# Mutating a helical minibinder against a 2Fe-2S ferredoxin domain

The starting design is a 69-residue, three-helix minibinder with no reliably predicted position on its target, a 2Fe-2S ferredoxin-type domain-containing protein from Pseudomonadota.

Target sequence: MLGCFLLIKVIFITDSDGKEFIVNCPSGKTLMEVAYKNNIPGIIAECGGACACATCHVIIDDDWIEHVELPNSMEDDMLDFAYDRQENSRLSCQIKLDERLNGLIVHIPPKQN

Starting binder: SNYYYYELLNMLRALGVSPEIAAIAKTLYDVYVDNYISPDTSPDEERRIFDDMFAKFRRFILFRMELEQ

This is the structural model for those sequences.
């Protein structure tokens, strides 16, 4: 299965109903791009990934917190506008997927606003 | 309070934001209030919370306008 691109697996869990969506995607995409391309429910992404809205809010699974970098100051400020911000909240547009995140599990909050 | 919402509207008008950005800004305002303001929040604490919000908010609105050109 290896071609010119490294494929990684991402698991989206919609907290509204507990459904799992398993997606294989190329390394180098943002988590938001993968979710949008695969029609994952609950990510609106109104700003198109510019970190200028909080509608791409996801919650990093507890098992994966240590593998995902902390938000920088701009993302941290924007997360104050995300619905029901949690300690492990991130904006999916700011998470660039690579092989270290193969198997990443994220939760999609029941609403974005 | 209505006071801070009017402050938001004045900022949006002064910046000349599009109707789309104005709608987004109002939604972000409502979420922030829901996250951080309660009936128990004192007036002094409320002022600090909103001052912090407006500092962050102006930055994001200007950035959003830049994306629209």
């Amino acid at each position: 299965m290896l071609g010119c691109f490294l494929l990684i697996k991402v698991i989206f869990i919609t907290d509204s109903d507990g459904k799992e969506f398993i997606v294989n995607c190329p390394s180098g995409k943002t988590l938001m791009e993968v979710a949008y391309k695969n029609n994952i429910p609950g990510i609106i992404a109104e700003c198109g990934g510019a970190c200028a809205c909080a509608t791409c809010h996801v919650i990093i699974d507890d098992d994966w917190i240590e593998h995902v970098e902390l938000p920088n100051s701009m993302e941290d400020d924007m997360l104050d506008f995300a619905y029901d911000r949690q300690e492990n909240s991130r904006l999916s547009c700011q998470i660039k997927l690579d092989e270290r995140l193969n198997g990443l599990i994220v939760h999609i909050p029941p609403k974005q606003n | 309070s209505n006071y801070y919402y009017y402050e938001l509207l004045n900022m949006l008008r002064a910046l000349g934001v599009s109707p789309e950005i104005a709608a987004i800004a109002k939604t972000l305002y409502d979420v922030y209030v829901d996250n951080y303001i309660s009936p128990d929040t004192s007036p002094d604490e409320e002022r600090r919370i909103f001052d912090d919000m407006f500092a962050k908010f102006r930055r994001f609105i200007l950035f959003r306008m830049e994306l629209e050109q």

Every structure and every change in binding described here is computed, and none is measured. Each variant is made from the best design so far, the baseline, and compared with it. All mutations are in the binder.

## 1. L28F and Y36E

On helix 2, L28F swaps a leucine for a larger aromatic residue, and Y36E replaces a tyrosine with an acid. With the baseline's position unsettled, neither original residue has an assignable partner.

Here the pair lowers predicted binding, and the starting design stays. The variant has no reliable pose either, so contacts cannot explain the loss.

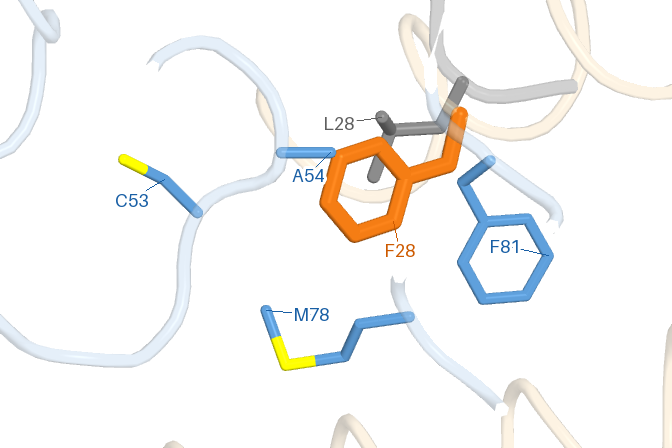
L28F, with the old side chain in gray, the new one in orange, and target Cys53, Ala54, Met78 and Phe81 in blue. The close-ups each come from a single predicted structure, whose polar contacts are dashed; the discussion ignores those that don't recur across predictions.

## 2. R59I and F60T

On helix 3, R59I removes a positive charge, while F60T trades a ring for a small polar side chain. What the original residues touch is unknown.

This variant is probably looser than the baseline in the prediction, and is dropped. Its placement remains uncertain, and the cost could come from either mutation.

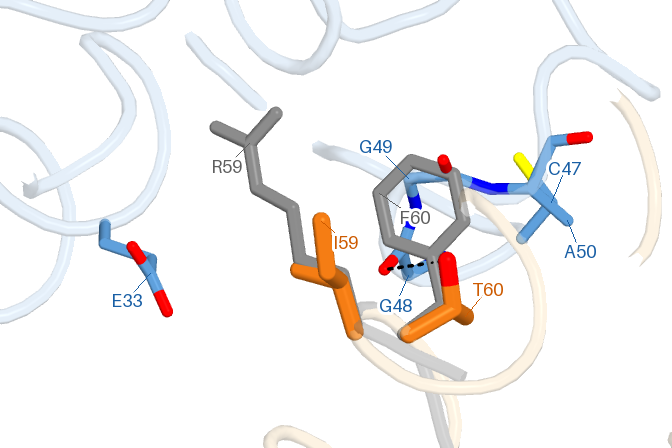
R59I and F60T near target Glu33, Cys47 and Ala50, with the old binder overlaid on the new pose.

## 3. F60V and L67M

F60V shrinks a hydrophobic side chain on helix 3, and L67M puts a more flexible one near the end of that helix. Neither old residue has defined contacts.

Predicted binding stays about where it was, so the baseline is unchanged. The variant does settle into a pose, however, with binder Val60 against target Met78 and binder Met67 against target Ala50. A better-defined position need not mean tighter predicted binding.

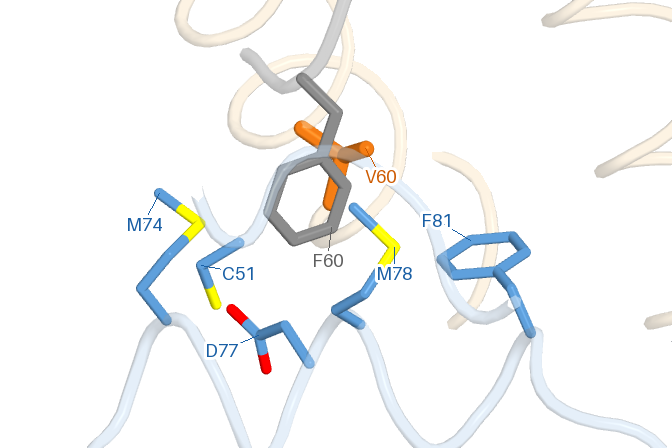
F60V with target Cys51, Met74, Asp77, Met78 and Phe81.

## 4. N35L

N35L replaces a helix 2 amide, whose partners are undefined, with a hydrocarbon of similar size.

Here the mutation weakens computed binding and is not kept. Leucine cannot make side-chain hydrogen bonds, so polarity may matter at this position, although there is no dependable pose in which to check that.

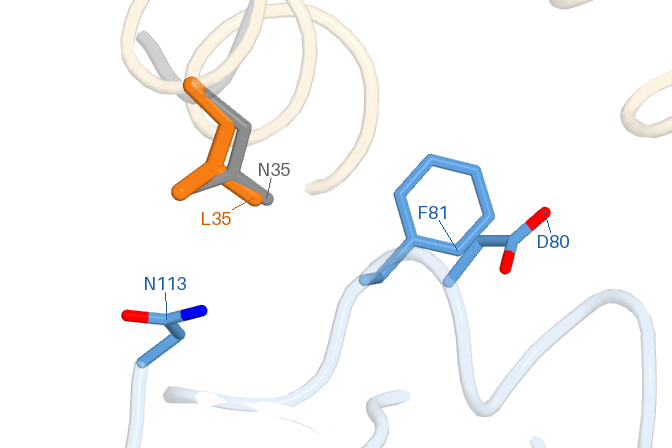
N35L near target Asp80, Phe81 and Asn113, with the old binder superimposed on the new pose.

## 5. E7K and T27K

E7K reverses a charge on helix 1, and T27K adds a positive charge on helix 2. Neither starting residue can be placed against the target.

The modelled binding is probably indistinguishable from that of the baseline, which stays. The pose is still unresolved. Although the target is acidic, simply making the binder more positive does not appear to be enough.

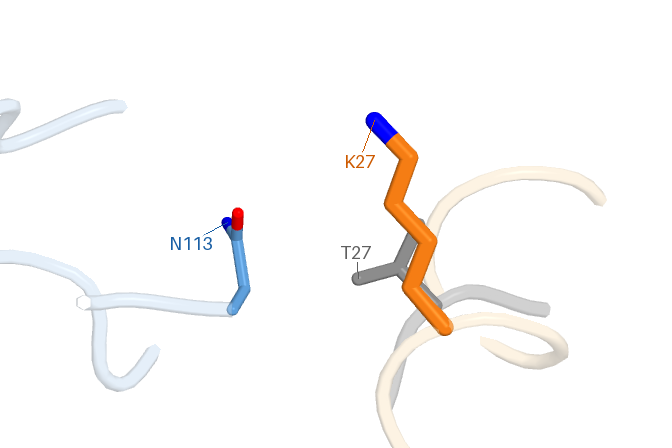
T27K with target Asn113.

## 6. T27L and V31Y

T27L and V31Y add bulk one turn apart on helix 2, replacing small, branched residues with no established partners.

With these two, predicted binding goes down, and both are discarded. Crowding is conceivable, but the variant cannot be positioned well enough to tell.

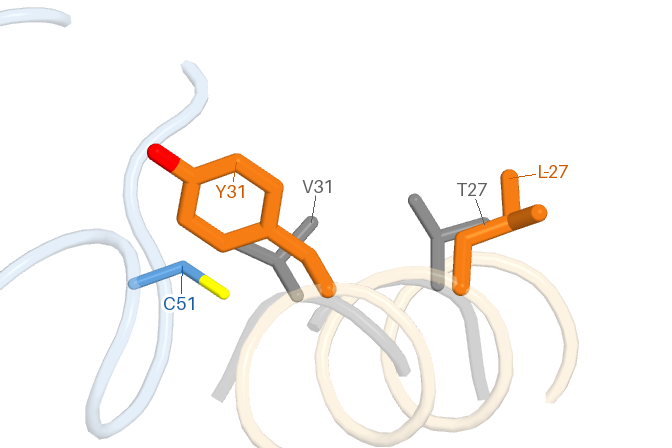
T27L and V31Y with target Cys51, the old binder overlaid on the new pose.

## 7. F63D

F63D exchanges a large hydrophobic ring on helix 3 for a short acid. The ring's contacts in the baseline are unknown.

Here the mutation reduces expected binding and is rejected. No clear pose emerges, so any explanation rests on general chemistry: aspartate offers little nonpolar surface, is a poor helix former and could be repelled by an acidic target.

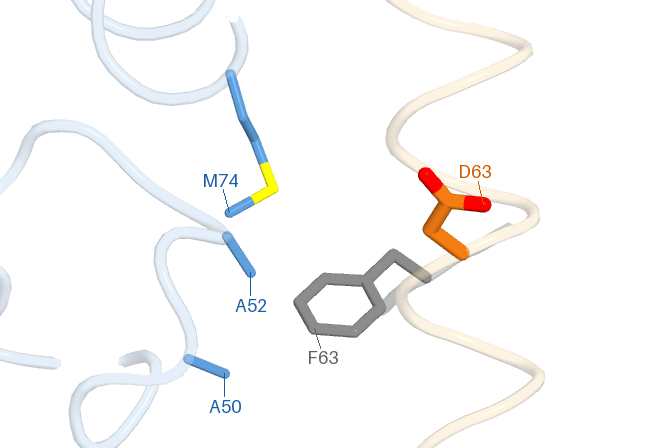
F63D with target Ala50, Ala52 and Met74.

## 8. L28I and F57Q

L28I moves a side-chain branch closer to the backbone of helix 2, and F57Q makes an aromatic position on helix 3 polar. Again, the old contacts are undefined.

The computation puts this pair as probably looser than the baseline, so the starting design remains. Without a trustworthy pose, there is no structural account of why.

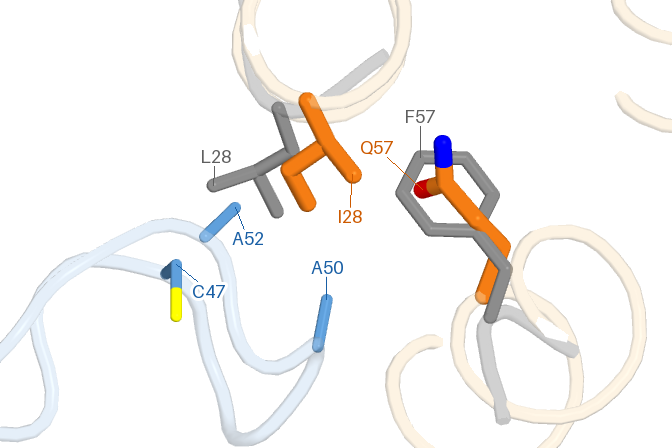
L28I and F57Q with target Cys47, Ala50 and Ala52, the old binder superimposed on the new pose.

## 9. N35Q and F60I

N35Q lengthens the helix 2 amide by one carbon, while F60I replaces the helix 3 ring with a branched aliphatic group. Neither original residue has a known partner.

Predicted binding holds roughly level, and neither mutation is carried forward. There is a defined interface, though. Binder Gln35 hydrogen-bonds to target Asn113 and the backbone of Ala82, and binder Ile60 rests against target Asp77, Met78 and Phe81. As in variant 3, an aliphatic residue at position 60 accompanies a settled pose.

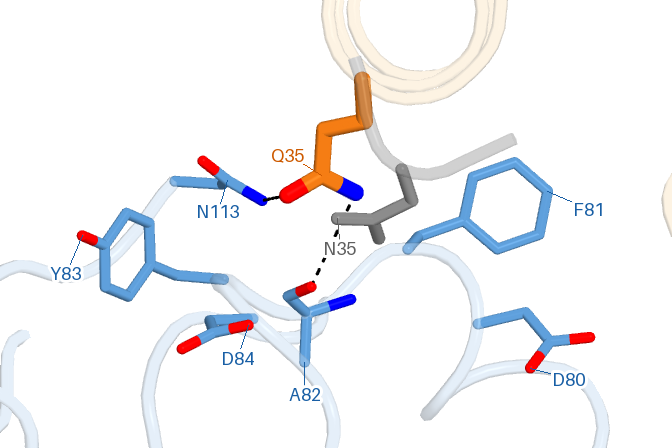
N35Q with target Asp80 through Asp84 and Asn113.

## 10. T27R and F60I

T27R puts a long, positively charged side chain on helix 2, and F60I accompanies it on helix 3. The threonine and phenylalanine they replace have no assignable contacts.

Here the pair raises predicted binding and becomes the baseline. Binder Arg27 forms a salt bridge with target Glu46 and leans on Asn113, while binder Ile60 again meets target Asp77, Met78 and Phe81. Plausibly, a charge pair on one helix and a hydrophobic fit on the other steady the binder together. Neither mutation is tested alone, so the credit cannot be divided.

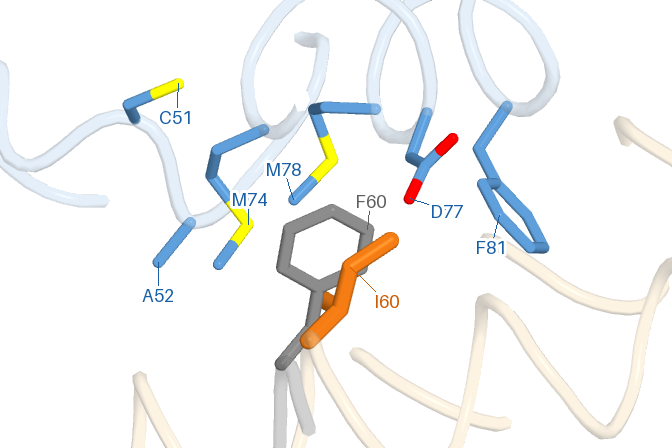
F60I with target residues including Met74, Asp77, Met78 and Phe81.

## 11. R27P and K56Q

R27P replaces the arginine that pairs with target Glu46 and touches Asn113. K56Q neutralizes a helix 3 lysine that lies along target Asp77 and Phe81 and forms a salt bridge with Asp80.

The predicted complex is probably looser than the baseline, and both mutations are dropped. The binder sits differently: its Pro27 makes no lasting contact, and its Gln56 touches target Ala50 and hydrogen-bonds to Gln94. The lost salt bridges are a likely cause, and proline may also distort helix 2.

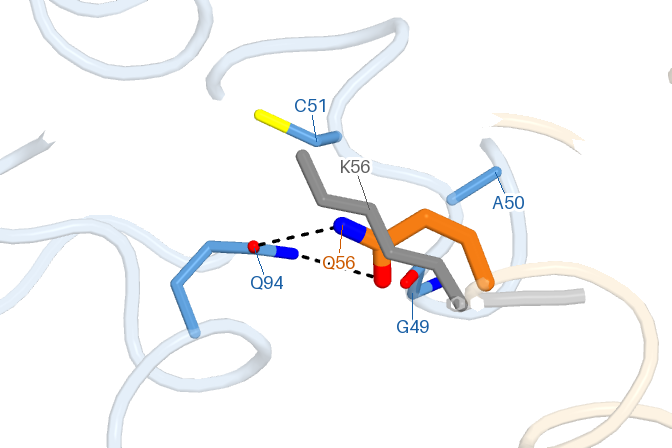
K56Q near target Gly49, Ala50, Cys51 and Gln94, with the old binder overlaid on the new pose.

## 12. R64M

R64M replaces a helix 3 arginine that lies against target Cys47 and Ala52.

With this single mutation, computed binding goes up, and Met64 joins Arg27 and Ile60 in the baseline. Methionine keeps the contact with target Ala52 and gives up Cys47. The arginine has no salt bridge to the target here, so an uncharged chain probably covers this largely nonpolar spot without the cost of stripping water from a charge.

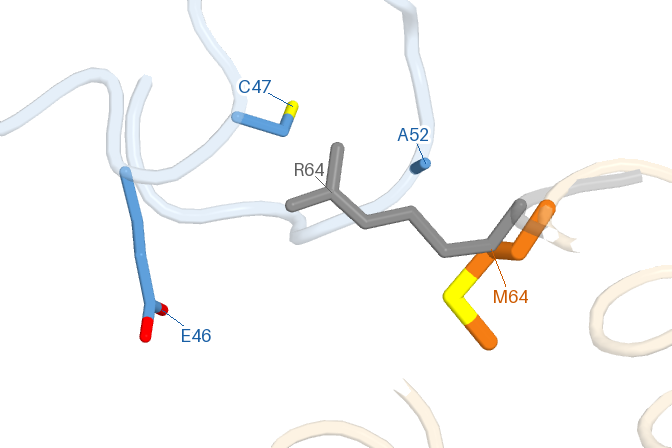
R64M with target Glu46, Cys47 and Ala52.

## 13. V31I and D34N

V31I enlarges a helix 2 valine nestled among target Phe81, Ala82 and Tyr83. D34N neutralizes a nearby aspartate that also touches Tyr83.

Here the pair lowers modelled binding, and the baseline stands. Binder Ile31 touches target Phe81 and Asn113 but loses Ala82 and Tyr83, while binder Asn34 has no stable partner. Elsewhere, binder Asn35 and Arg59 lose hydrogen bonds to the target's Asp84 backbone and Ser73 respectively, and binder Met53 leaves Phe81. Binder Lys56 gains a salt bridge to target Asp77 and packing against Asp80, apparently too little to compensate. Even conservative mutations seem able to disturb the wider fit.

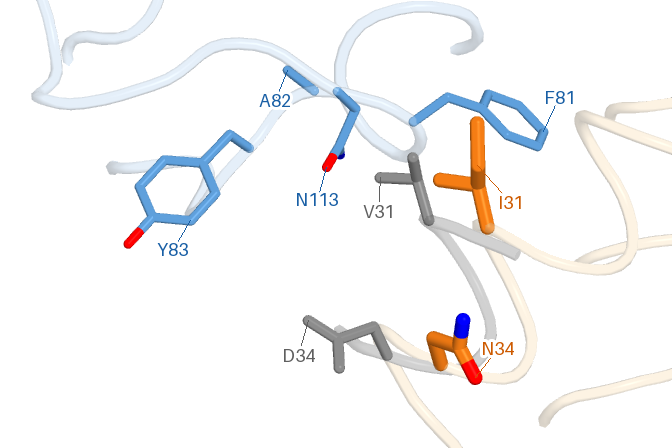
V31I and D34N with target Phe81, Ala82, Tyr83 and Asn113.

## 14. D34F and Y36R

D34F puts a ring in place of the aspartate beside target Tyr83. Y36R replaces a tyrosine that both touches and hydrogen-bonds to target Asp80.

This variant is predicted to be far looser than the baseline and is discarded. Yet binder Phe34 still meets Tyr83, and binder Arg36 lies against Asp80, forming a salt bridge with it and a hydrogen bond to its backbone. These reasonable-looking contacts do not explain so large a loss.

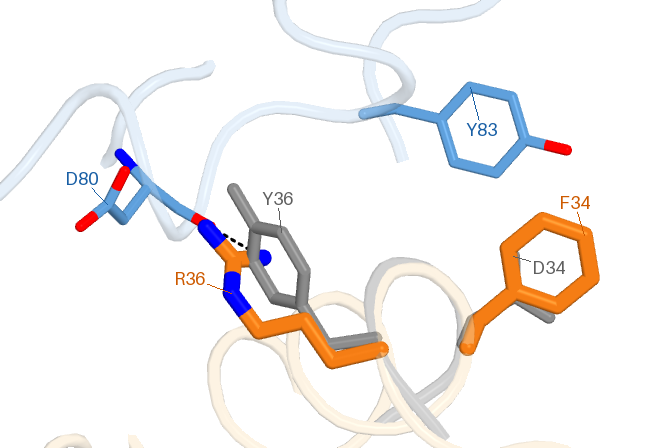
D34F and Y36R with target Asp80 and Tyr83.

## 15. F57L and L67K

F57L trims a helix 3 side chain that rests on target Phe81. L67K puts a charge in place of a leucine that only grazes target Ala50 and Ala52.

Predicted binding goes up, and both mutations enter the baseline. Binder Leu57 stays on Phe81, while Lys67 makes no persistent target contact. Binder Lys56 gains packing against Phe81, and Ile60 loses its contact with target Asp77. Leucine may fit more easily around the target's ring, and lysine may suit a mostly exposed helix end, but their effects cannot be separated.

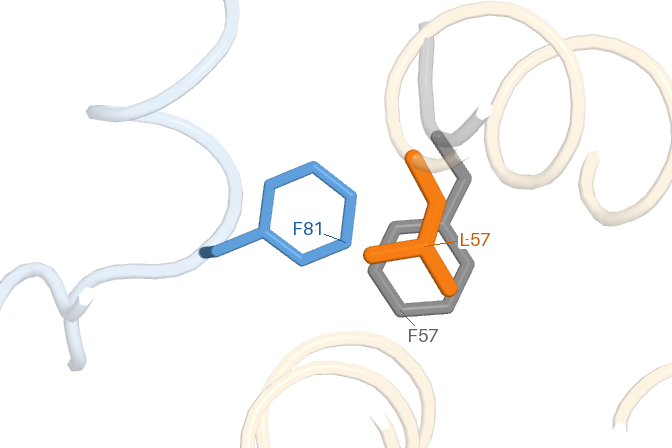
F57L with target Phe81.

## 16. L28M and K56R

L28M replaces a leucine that contacts target Cys53 and Phe81. K56R changes the lysine that lies along target Asp77 and Phe81 and pairs with Asp80.

Here the mutations sharply lower predicted binding, and neither is kept. Binder Met28 retains Phe81 but trades target Cys53 for Met78. Binder Arg56 lies against Asp77, Asp80 and Phe81, forming salt bridges with the acids. Binder Val31 picks up target Asn113 and binder Ile60 regains Asp77, while binder Asp34 loses target Tyr83. Releasing Cys53 and Tyr83 may outweigh these additions, though the contacts do not readily account for the size of the drop.

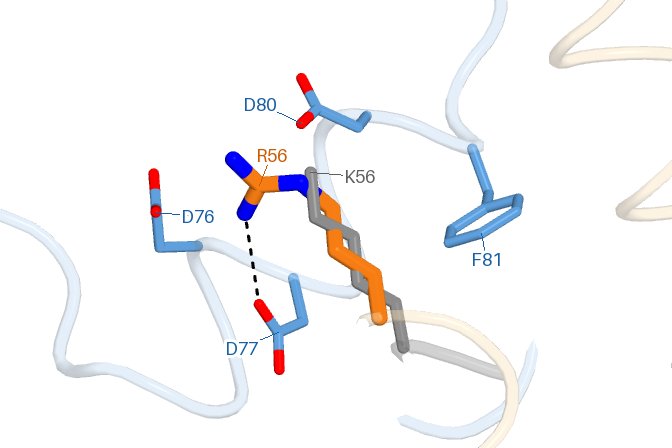
K56R with target Asp76, Asp77, Asp80 and Phe81.

## The final design and what the target wants

The best design is variant 15, which carries T27R, F57L, F60I, R64M and L67K. It is predicted to bind far better than the start, with a confidently modelled interface.

Final binder: SNYYYYELLNMLRALGVSPEIAAIAKRLYDVYVDNYISPDTSPDEERRIFDDMFAKLRRIILFMMEKEQ

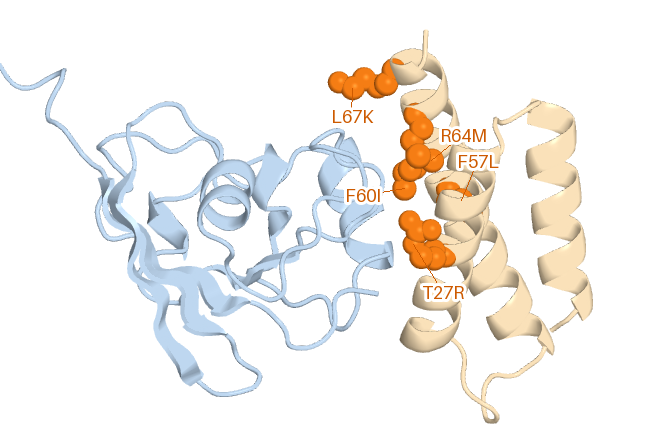
The whole final complex, with the target in pale blue, the binder in pale orange, and side chains that differ from the start as orange spheres.

The predictions favor a binder whose second and third helices surround target Phe81 with nonpolar surface, supplied by Leu28, Val31, Tyr32, Met53, Leu57 and Ile60. Medium-sized aliphatic residues appear to suit positions 57 and 60, the latter also reaching target Met78. Binder Ile24, Phe63 and Met64 extend this surface to target Cys53, Met74 and Ala52 respectively. Single mutations support methionine over arginine at 64 and phenylalanine over aspartate at 63.

Around that core, the predictions favor polar groups with specific partners. Binder Arg27, Lys56 and Arg59 pair with target Glu46, Asp80 and Asp77, in that order. Hydrogen bonds join binder Asp34 to target Tyr83, binder Asn35 to the backbone of target Asp80 and Ala82, and binder Tyr36 to target Asp80.

They argue against leucine at 35 and, on the evidence of paired mutations only, against removing those positive charges, enlarging Val31, or replacing Leu28, Asp34 or Tyr36. An extra salt bridge is no guarantee of improvement: the variants with the largest predicted losses each gain one.